A proline, the second of an adjacent pair in a loop between helices, marks this site on the kinesin light chain of Rotaria sordida. The binder was an antibody Fv, with heavy (HC) and light (LC) variable domains. All structures and binding outcomes here were predicted, and none was measured.

Target: MGDYSKALEFYENSLKIREKALSPNHPSLATSYNNIGEVYRNMGDYSKALEFHEKSLKIREKALPPNHPDLAMSYNNIGAVYNNMGDYSKALEFYEKAHKIKEKALPPNHPELAISYGNIGQVYNNMGN

Starting design: VH: EVQLVESGGGLVKPGGSLKLSCAASGFTFSDYAMSWVRQTPEKRLEWVAMINEDGDKKYYPDSVKGRFTISRDNAKNTLYLQMSSLRSEDTAMYYCARFKFPSGFDYWGQGTLVTVSS VL: DIQMTQSPASQSASLGESVTITCLASQTIEQYLAWYQQKPGKSPQLLIYAASNLADGVPSRFSGSGSGTKFSFKISSLQAEDFVSYYCQQMYMFPLTFGGGTKLEIK

Structure prediction before any mutation:
């Protein structure tokens, strides 16, 4: 069992420092929001998880070049939240966005592509239940 | 055999407008983000604009934001740069470039010269 | 914005020597740095991407290294055609920015 309260405390302290030191669209701010969003997902607070992952994605869409892998990471993490919530239509939408980026950015047999296929397969399996 | 051919450059007065075109061939145009990069008379390279594959996301540095518009027509394999409110500091060779992460600008055209002078 | 400081601005060398060009980023760009070669009257050509990977068709005498804020580009065993200009460029975040360039001249 993780210590989610301590994880949030340290990630929020990191975010506070970064907000003071960095421009509003800096990718390091998106990393902070992503980390906080993942803690909330692990806690089962999917509403807060989506809030923070969407903040992260918004920054990354403005700051990062097309097909940057961190864009795929944000889509994947949002897909995972929807999958945990049982919204499999939304989970597929975001997992497929992540997969499209990875196909363009990675060699054909890269292990991250296998993970991406696995995520999509898991959603289809969940839909069958 | 990737080819990018720019056109539409020329002499224009300050405050004027100009539209650049870039004809692409030898690759599936709609699979790639595209960019304009300029080289000043001092030989400095400056990124000017980028557009994603579908054309729904466009990116600009502050120096040209609100004055330049990048666009693409995937049916015609053509990239465009609409320039307005031109200034003398916009004088440069304008290159069309293909963008591929993580490679960067992996293919460039030969450029089209824009001169902004009274 | 991320400033790229490229040094030296010019460098003289003889055929067969090795040279190293440096780019410093004002903040971390991880490994998202490219190196371009530009011959007089021509457009830039990609040589190195992601700090250390050779682009297709680039001779092995070219190499790159570094991550974070400090990057190096090396040409071993200089050939006559290598005495041209070189630029680094970061693609970590917008706005995309280039180094000021290095002109390599034959002694």
């Amino acid at each position: 069992m993780g210590d989610y309260s301590k994880a949030l405390e340290f990630y929020e302290n990191s975010l506070k420092i970064r907000e003071k030191a960095l421009s509003p669209n800096h990718p390091s701010l998106a990393t902070s929001y992503n980390n906080i969003g993942e803690v909330y997902r692990n806690m089962g607070d999917y509403s807060k998880a989506l809030e923070f992952h969407e903040k992260s994605l918004k920054i990354r869409e403005k700051a990062l070049p097309p097909n940057h892998p961190d864009l795929a990471m944000s889509y994947n993490n949002i897909g995972a939240v929807y999958n945990n919530m049982g919204d499999y239509s939304k989970a597929l939408e975001f997992y497929e966005k992540a997969h499209k980026i990875k196909e363009k950015a990675l060699p054909p047999n890269h292990p991250e592509l296998a993970i991406s296929y696995g995520n999509i397969g898991q959603v289809y399996n969940n839909m069958g239940n | 055999e990737v080819q990018l051919v720019e056109s539409g450059g020329g002499l224009v007065k300050p405050g004027g407008s100009l539209k650049l075109s870039c004809a692409a061939s030898g690759f599936t145009f709609s699979d790639y983000a595209m960019s304009w990069v300029r080289q000043t008379p001092e030989k400095r390279l400056e990124w000017v604009a980028m557009i994603n594959e579908d054309g729904d996301k466009k990116y600009y540095p502050d120096s040209v934001k609100g004055r330049f518009t990048i666009s693409r027509d995937n049916a015609k394999n053509t990239l465009y740069l609409q320039m307005s409110s031109l200034r003398s500091e916009d004088t440069a060779m304008y290159y069309c470039a293909r963008f591929k992460f993580p490679s960067g600008f992996d293919y460039w055209g030969q450029g089209t010269l824009v001169t902004v002078s009274s | 914005d991320i400033q790229m400081t490229q040094s030296p601005a010019s460098q003289s060398a003889s055929l067969g020597e090795s040279v190293t060009i440096t780019c410093l980023a004002s903040q971390t760009i991880e490994q998202y740095l490219a190196w371009y070669q530009q011959k007089p009257g021509k457009s830039p050509q990609l040589l190195i991407y992601a700090a250390s990977n050779l682009a297709d068709g680039v001779p092995s005498r070219f190499s790159g290294s570094g991550s974070g804020t400090k990057f190096s580009f090396k040409i071993s065993s200089l050939q006559a055609e290598d005495f041209v200009s070189y630029y680094c460029q970061q693609m970590y975040m917008f706005p995309l920015t280039f180094g000021g360039g290095t002109k390599l001249e034959i002694k």

Numbering is sequential along each chain, and residues without HC or LC belong to the target. That proline, P66, initially lay against HC A33, M50, Y59 and F99. Each variant was compared with the template, the best design so far.

After LC Y92I and LC L96Q, predicted binding stayed much as before, and the template was retained. LC I92 rested against P27 as the tyrosine had, while LC Q96, like the leucine, only grazed P65. Elsewhere, a salt bridge to E61 disappeared, and the one to K104 passed from HC E53 to HC D54.

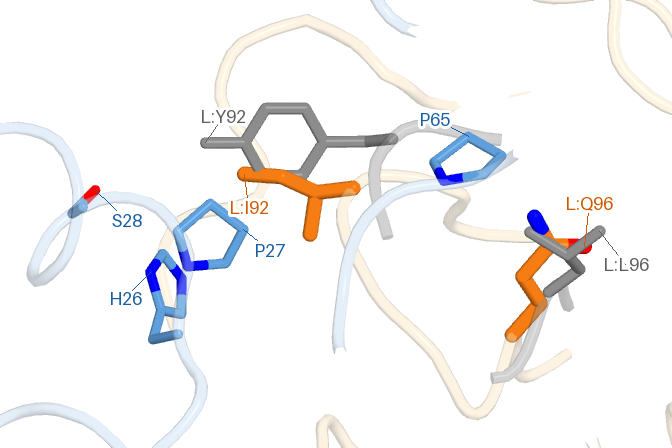
LC Y92I and L96Q near H26, P27 and P65, with old side chains gray, new ones orange and target residues blue. In every panel, a dashed line is a polar contact in that particular model; the text goes by what most predictions agree on, which may be fewer bonds.

The HC D31Y, HC F101M variant was predicted to bind better and became the template. HC Y31 still only brushed K104. The flexible HC M101 kept the phenylalanine's contacts with N67 and H68 but gave up P65 and P69, and HC N52 reached P66. These contacts did not clearly explain the gain.

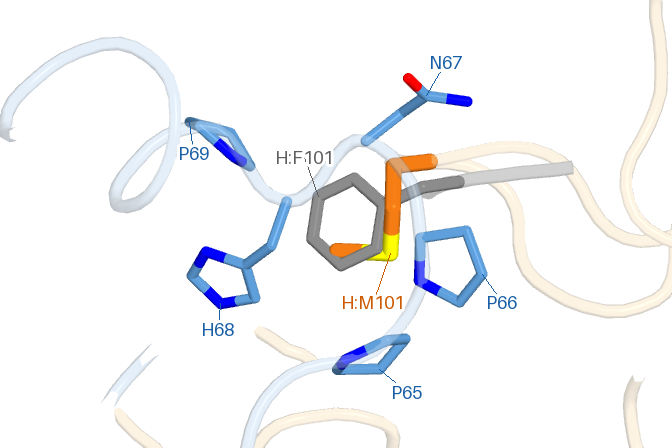
HC F101M beside the target stretch from P65 to P69.

In predicted binding, HC K100L with HC P102K was neither a gain nor a loss, leaving the template unchanged. The leucine lost a faint contact with K104, while the new lysine skimmed K104 and A105. Neither position was contributing much contact in this template.

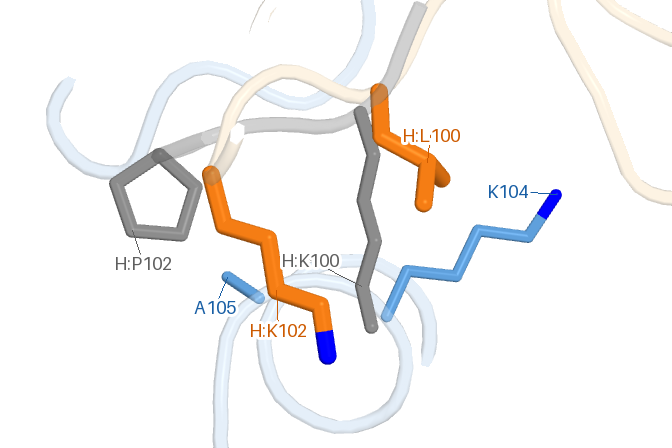
HC K100L and P102K near K104 and A105.

With HC F99R and HC M101K applied, expected binding fell sharply. HC F99 had covered P65, and HC M101 had met N67 and H68, but the variant could not be placed reliably. Positive charges plausibly suited this proline-rich surface poorly.

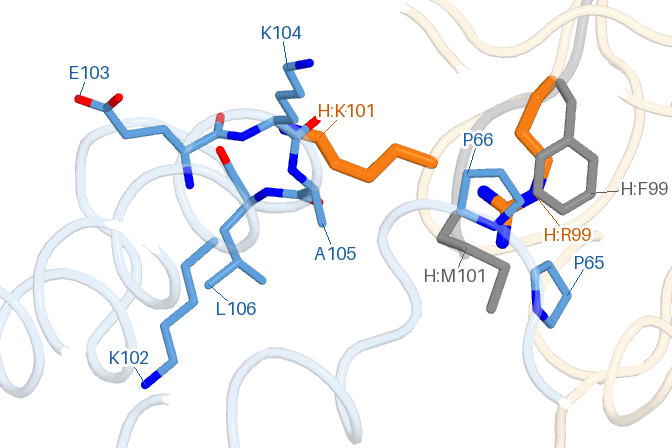
HC F99R and M101K, laid onto the earlier design's pose, near P65, P66 and K104.

After HC A33L and HC F99G, the binder was predicted to bind far more loosely, and no dependable complex emerged. The small alanine had sat against P66 and the phenylalanine against P65. Leucine may have crowded one proline while glycine left the other uncovered.

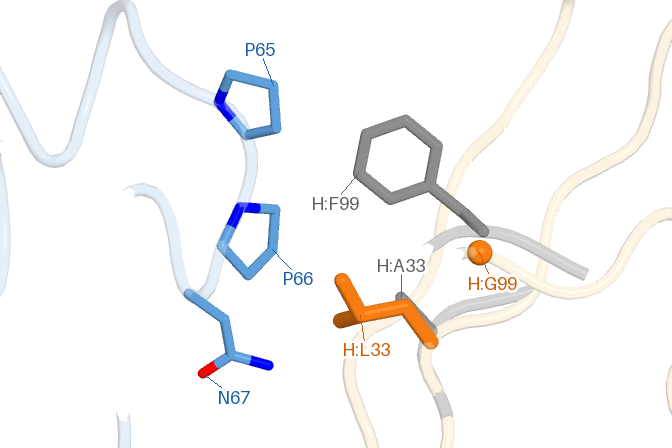
HC A33L and F99G near P65, P66 and N67.

The HC K57R, LC Q27E variant bound better in the prediction and was carried forward. Where lysine had hardly reached E61, arginine lay against it and formed a salt bridge, an interaction that suits its broad, charged tip. LC E27 kept the glutamine's hydrogen bond to H26 and added close contact. Either mutation could have supplied the gain.

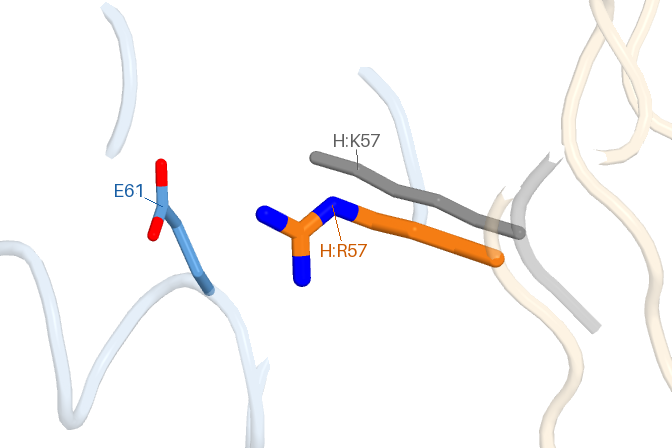
HC K57R beside E61.

For modelled binding, HC M101L with LC F94I was a step backward. The leucine held H68 but lost N67. The isoleucine preserved the backbone hydrogen bond and contact with A63, yet lost the phenylalanine's hold on L64 and P65. Both branched side chains covered less of the loop, a likely cause.

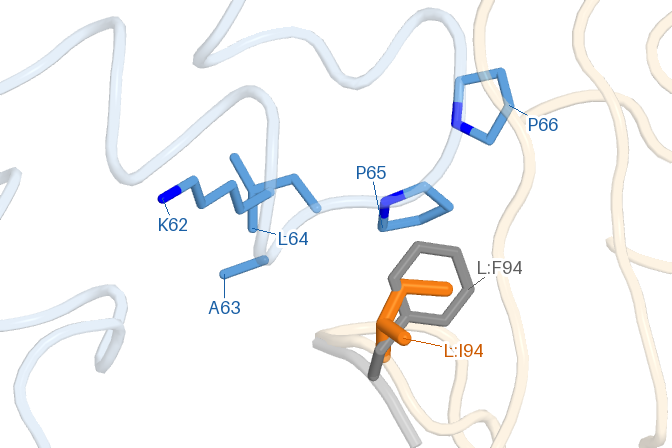
LC F94I beside the target stretch from K62 to P66.

When HC Y31D, HC E53D and LC M91T were applied, predicted binding went down. The tyrosine had by now settled against K104, which aspartate only grazed. HC D53 kept the salt bridge to K104 but lost the hydrogen bond to N67, perhaps being too short to serve both. LC T91 gave up a marginal contact with H68.

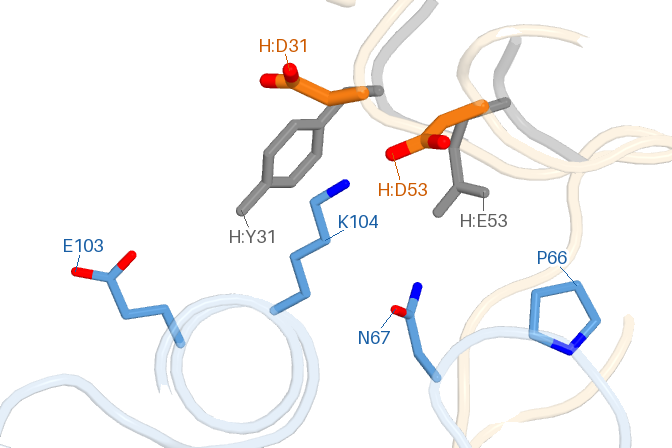
HC Y31D and E53D near N67 and K104.

After HC Y59M and LC Y32Q, the binder was expected to bind more loosely. Methionine lost the aromatic ring's contact with P66. Glutamine gained a hydrogen bond to H68 but released P69, and the HC R57 salt bridge vanished. The new bond apparently could not offset these losses.

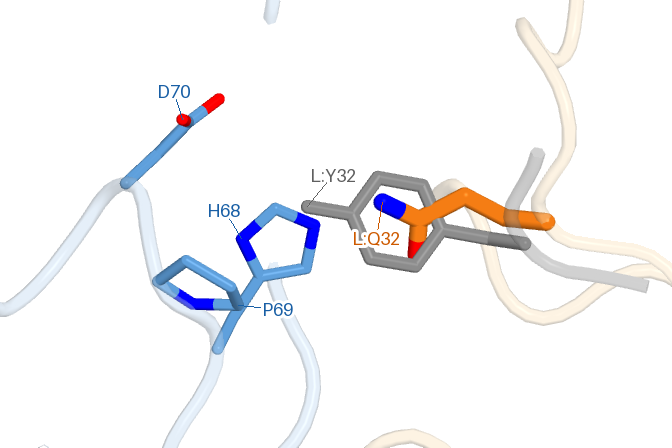
LC Y32Q near H68, P69 and D70.

The LC Y92N, LC F94Y variant was predicted to bind much worse. Asparagine traded contact with P27 for hydrogen bonds to H68, while LC Y94 kept the phenylalanine's contacts. Elsewhere, HC N52 and HC Y59 left P66, and LC M93 left H26. The added hydroxyl may have disturbed neighboring packing, though it was not tested alone.

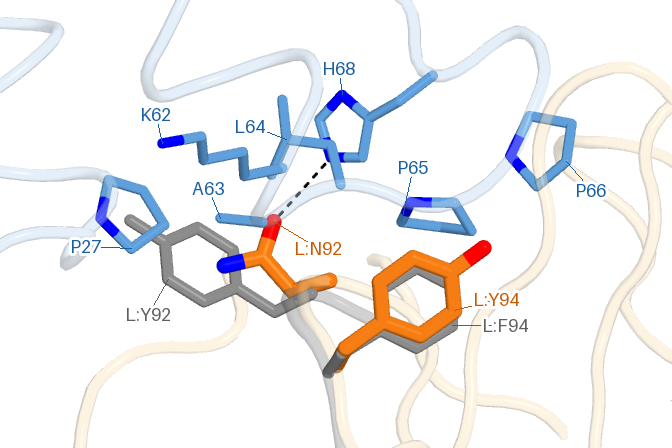
LC Y92N and F94Y near P27, A63, P65 and H68.

In predicted binding, HC F99Y, HC M101I and LC F94L together fell short of the template. All three preserved the old contacts, HC I101 added P69, and LC L96 closed on P65. Only the contact between LC M93 and H26 was lost, so the decline had no clear explanation.

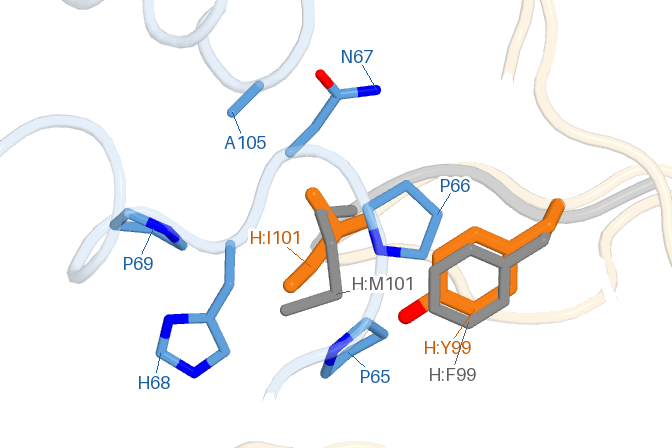
HC F99Y and M101I near the stretch from P65 to P69.

With HC E53Q, HC M101Y and LC M93K applied, computed binding dropped steeply, and no trustworthy pose remained. Glutamine removed the charge that had paired with K104, tyrosine added bulk where methionine had met N67 and H68, and lysine brought charge to a position facing H26 and P27. Any of these could have been responsible.

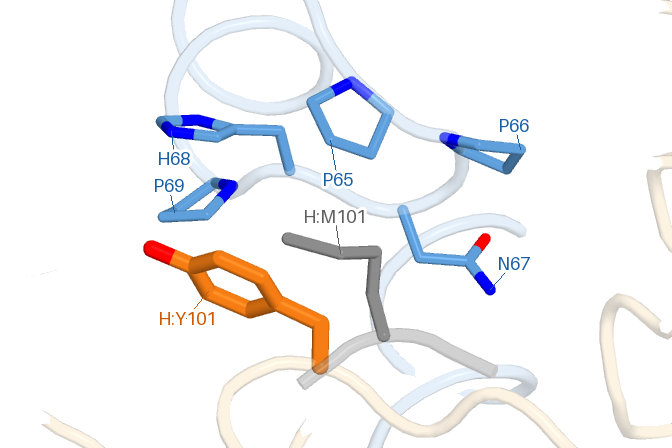
HC M101Y beside P65, N67, H68 and P69.

After HC F99W, LC M91I and LC Y92D, the binder was predicted to bind tighter, and this became the template. Tryptophan extended contact from P65 to P66 and hydrogen-bonded to the P66 backbone, which phenylalanine's ring cannot do. LC I91 remained peripheral, while LC D92 exchanged P27 for hydrogen bonds to H68. HC K100 also bonded to the K104 backbone, and HC M101 reached P69. Since LC N92 had made similar bonds in a much poorer variant, those to H68 did not guarantee a gain.

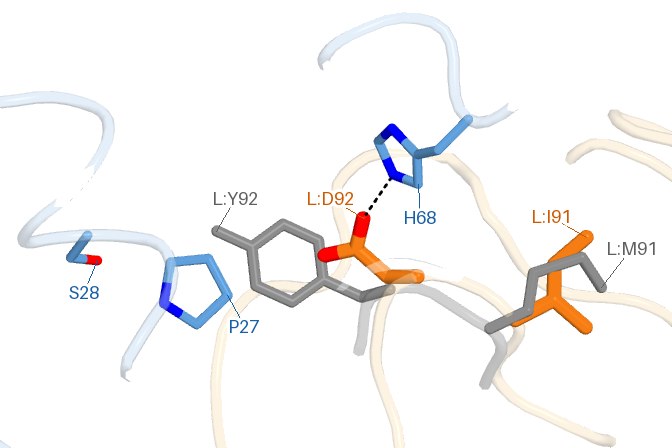
LC Y92D and M91I near P27, S28 and H68.

The HC Y59A, HC P102M variant bound worse in the model and was dropped. Alanine lost P66, as methionine had at that position. HC M102 left A105 for P65, N67 and H68, while HC K100 lost its hydrogen bond and HC M101 lost P69. Removing the rigid proline may have rearranged this binder loop.

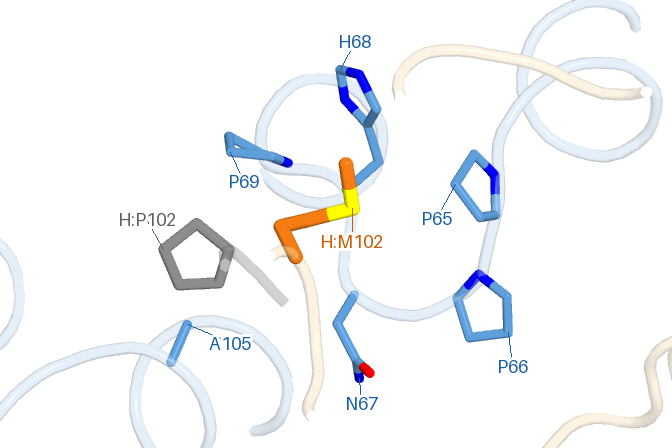
HC P102M near P65, N67, H68 and A105.

For expected binding, LC Y32F with LC L96F was a large step backward. LC F32 still met H68 and P69, and LC F96 turned a glancing touch on P65 into firm contact. However, HC W99 lost its packing against P66, and HC Y31 and HC K100 lost hydrogen bonds to K104. The added bulk may have displaced the target.

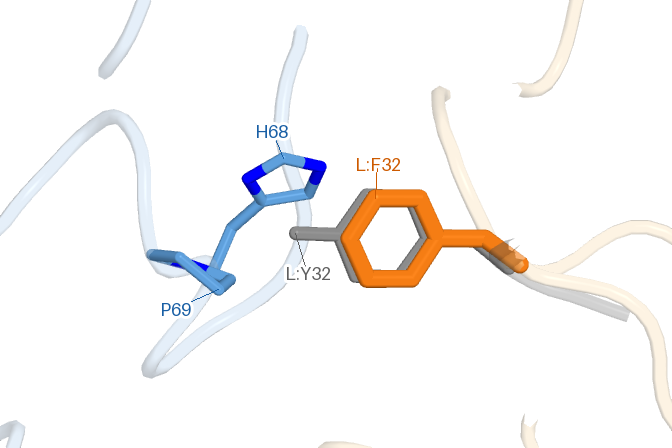
LC Y32F beside H68 and P69.

When HC A33D, HC E53I and LC M93F were applied, predicted binding fell a long way. Aspartate kept P66 and gained a hydrogen bond to N67, but isoleucine surrendered the glutamate's bonds to both N67 and K104. LC F93 met P27 as methionine had. HC Y31 and HC K100 also lost interactions with K104, and LC F94 its packing against A63, suggesting a wider disruption.

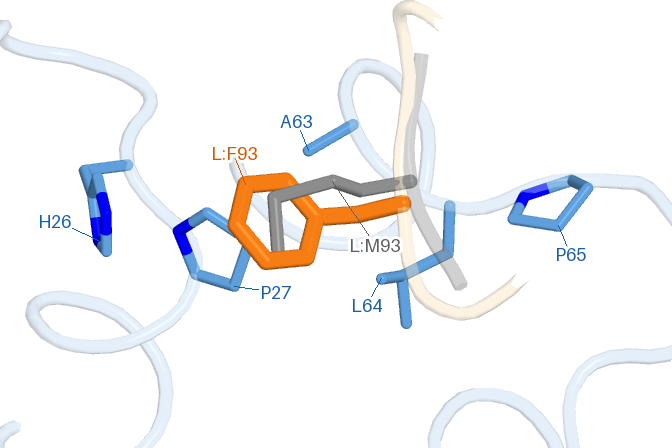
LC M93F near H26, P27 and A63.

The best design carried HC D31Y, K57R, F99W and F101M with LC Q27E, M91I and Y92D. It had a confidently modelled interface and was predicted to bind far better than the start.

Final design: VH: EVQLVESGGGLVKPGGSLKLSCAASGFTFSYYAMSWVRQTPEKRLEWVAMINEDGDRKYYPDSVKGRFTISRDNAKNTLYLQMSSLRSEDTAMYYCARWKMPSGFDYWGQGTLVTVSS VL: DIQMTQSPASQSASLGESVTITCLASETIEQYLAWYQQKPGKSPQLLIYAASNLADGVPSRFSGSGSGTKFSFKISSLQAEDFVSYYCQQIDMFPLTFGGGTKLEIK

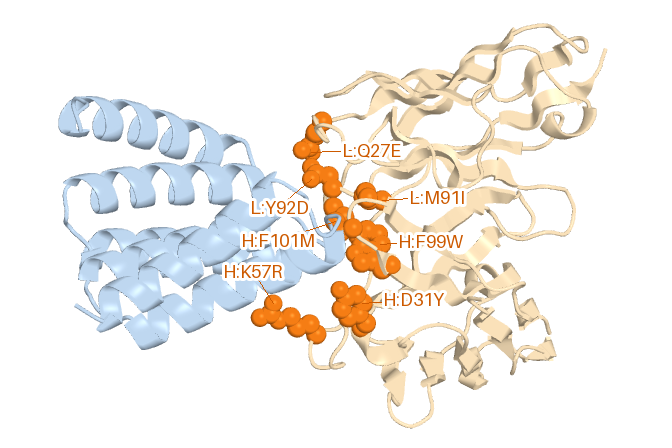
The whole final complex, with the target pale blue, the binder pale orange and side chains that differ from the start as orange spheres.

The predictions favor covering the target's loop with rings and flexible nonpolar side chains: tryptophan at HC 99 for P65 and P66, tyrosine at HC 59 and a small alanine at HC 33 for P66, phenylalanine at LC 94 for A63 through P65, and methionine at HC 101 with tyrosine at LC 32 for H68 and P69. Around these, they favor arginine at HC 57 for E61, glutamate at HC 53 for N67 and K104, tyrosine at HC 31 for K104, and acids at LC 27 and LC 92 for H26 and H68. They argue against positive charges at HC 99 and HC 101, extra bulk at HC 33 or LC 96, and shortening or neutralizing HC E53. Because mutations always came in groups, each preference remains an inference.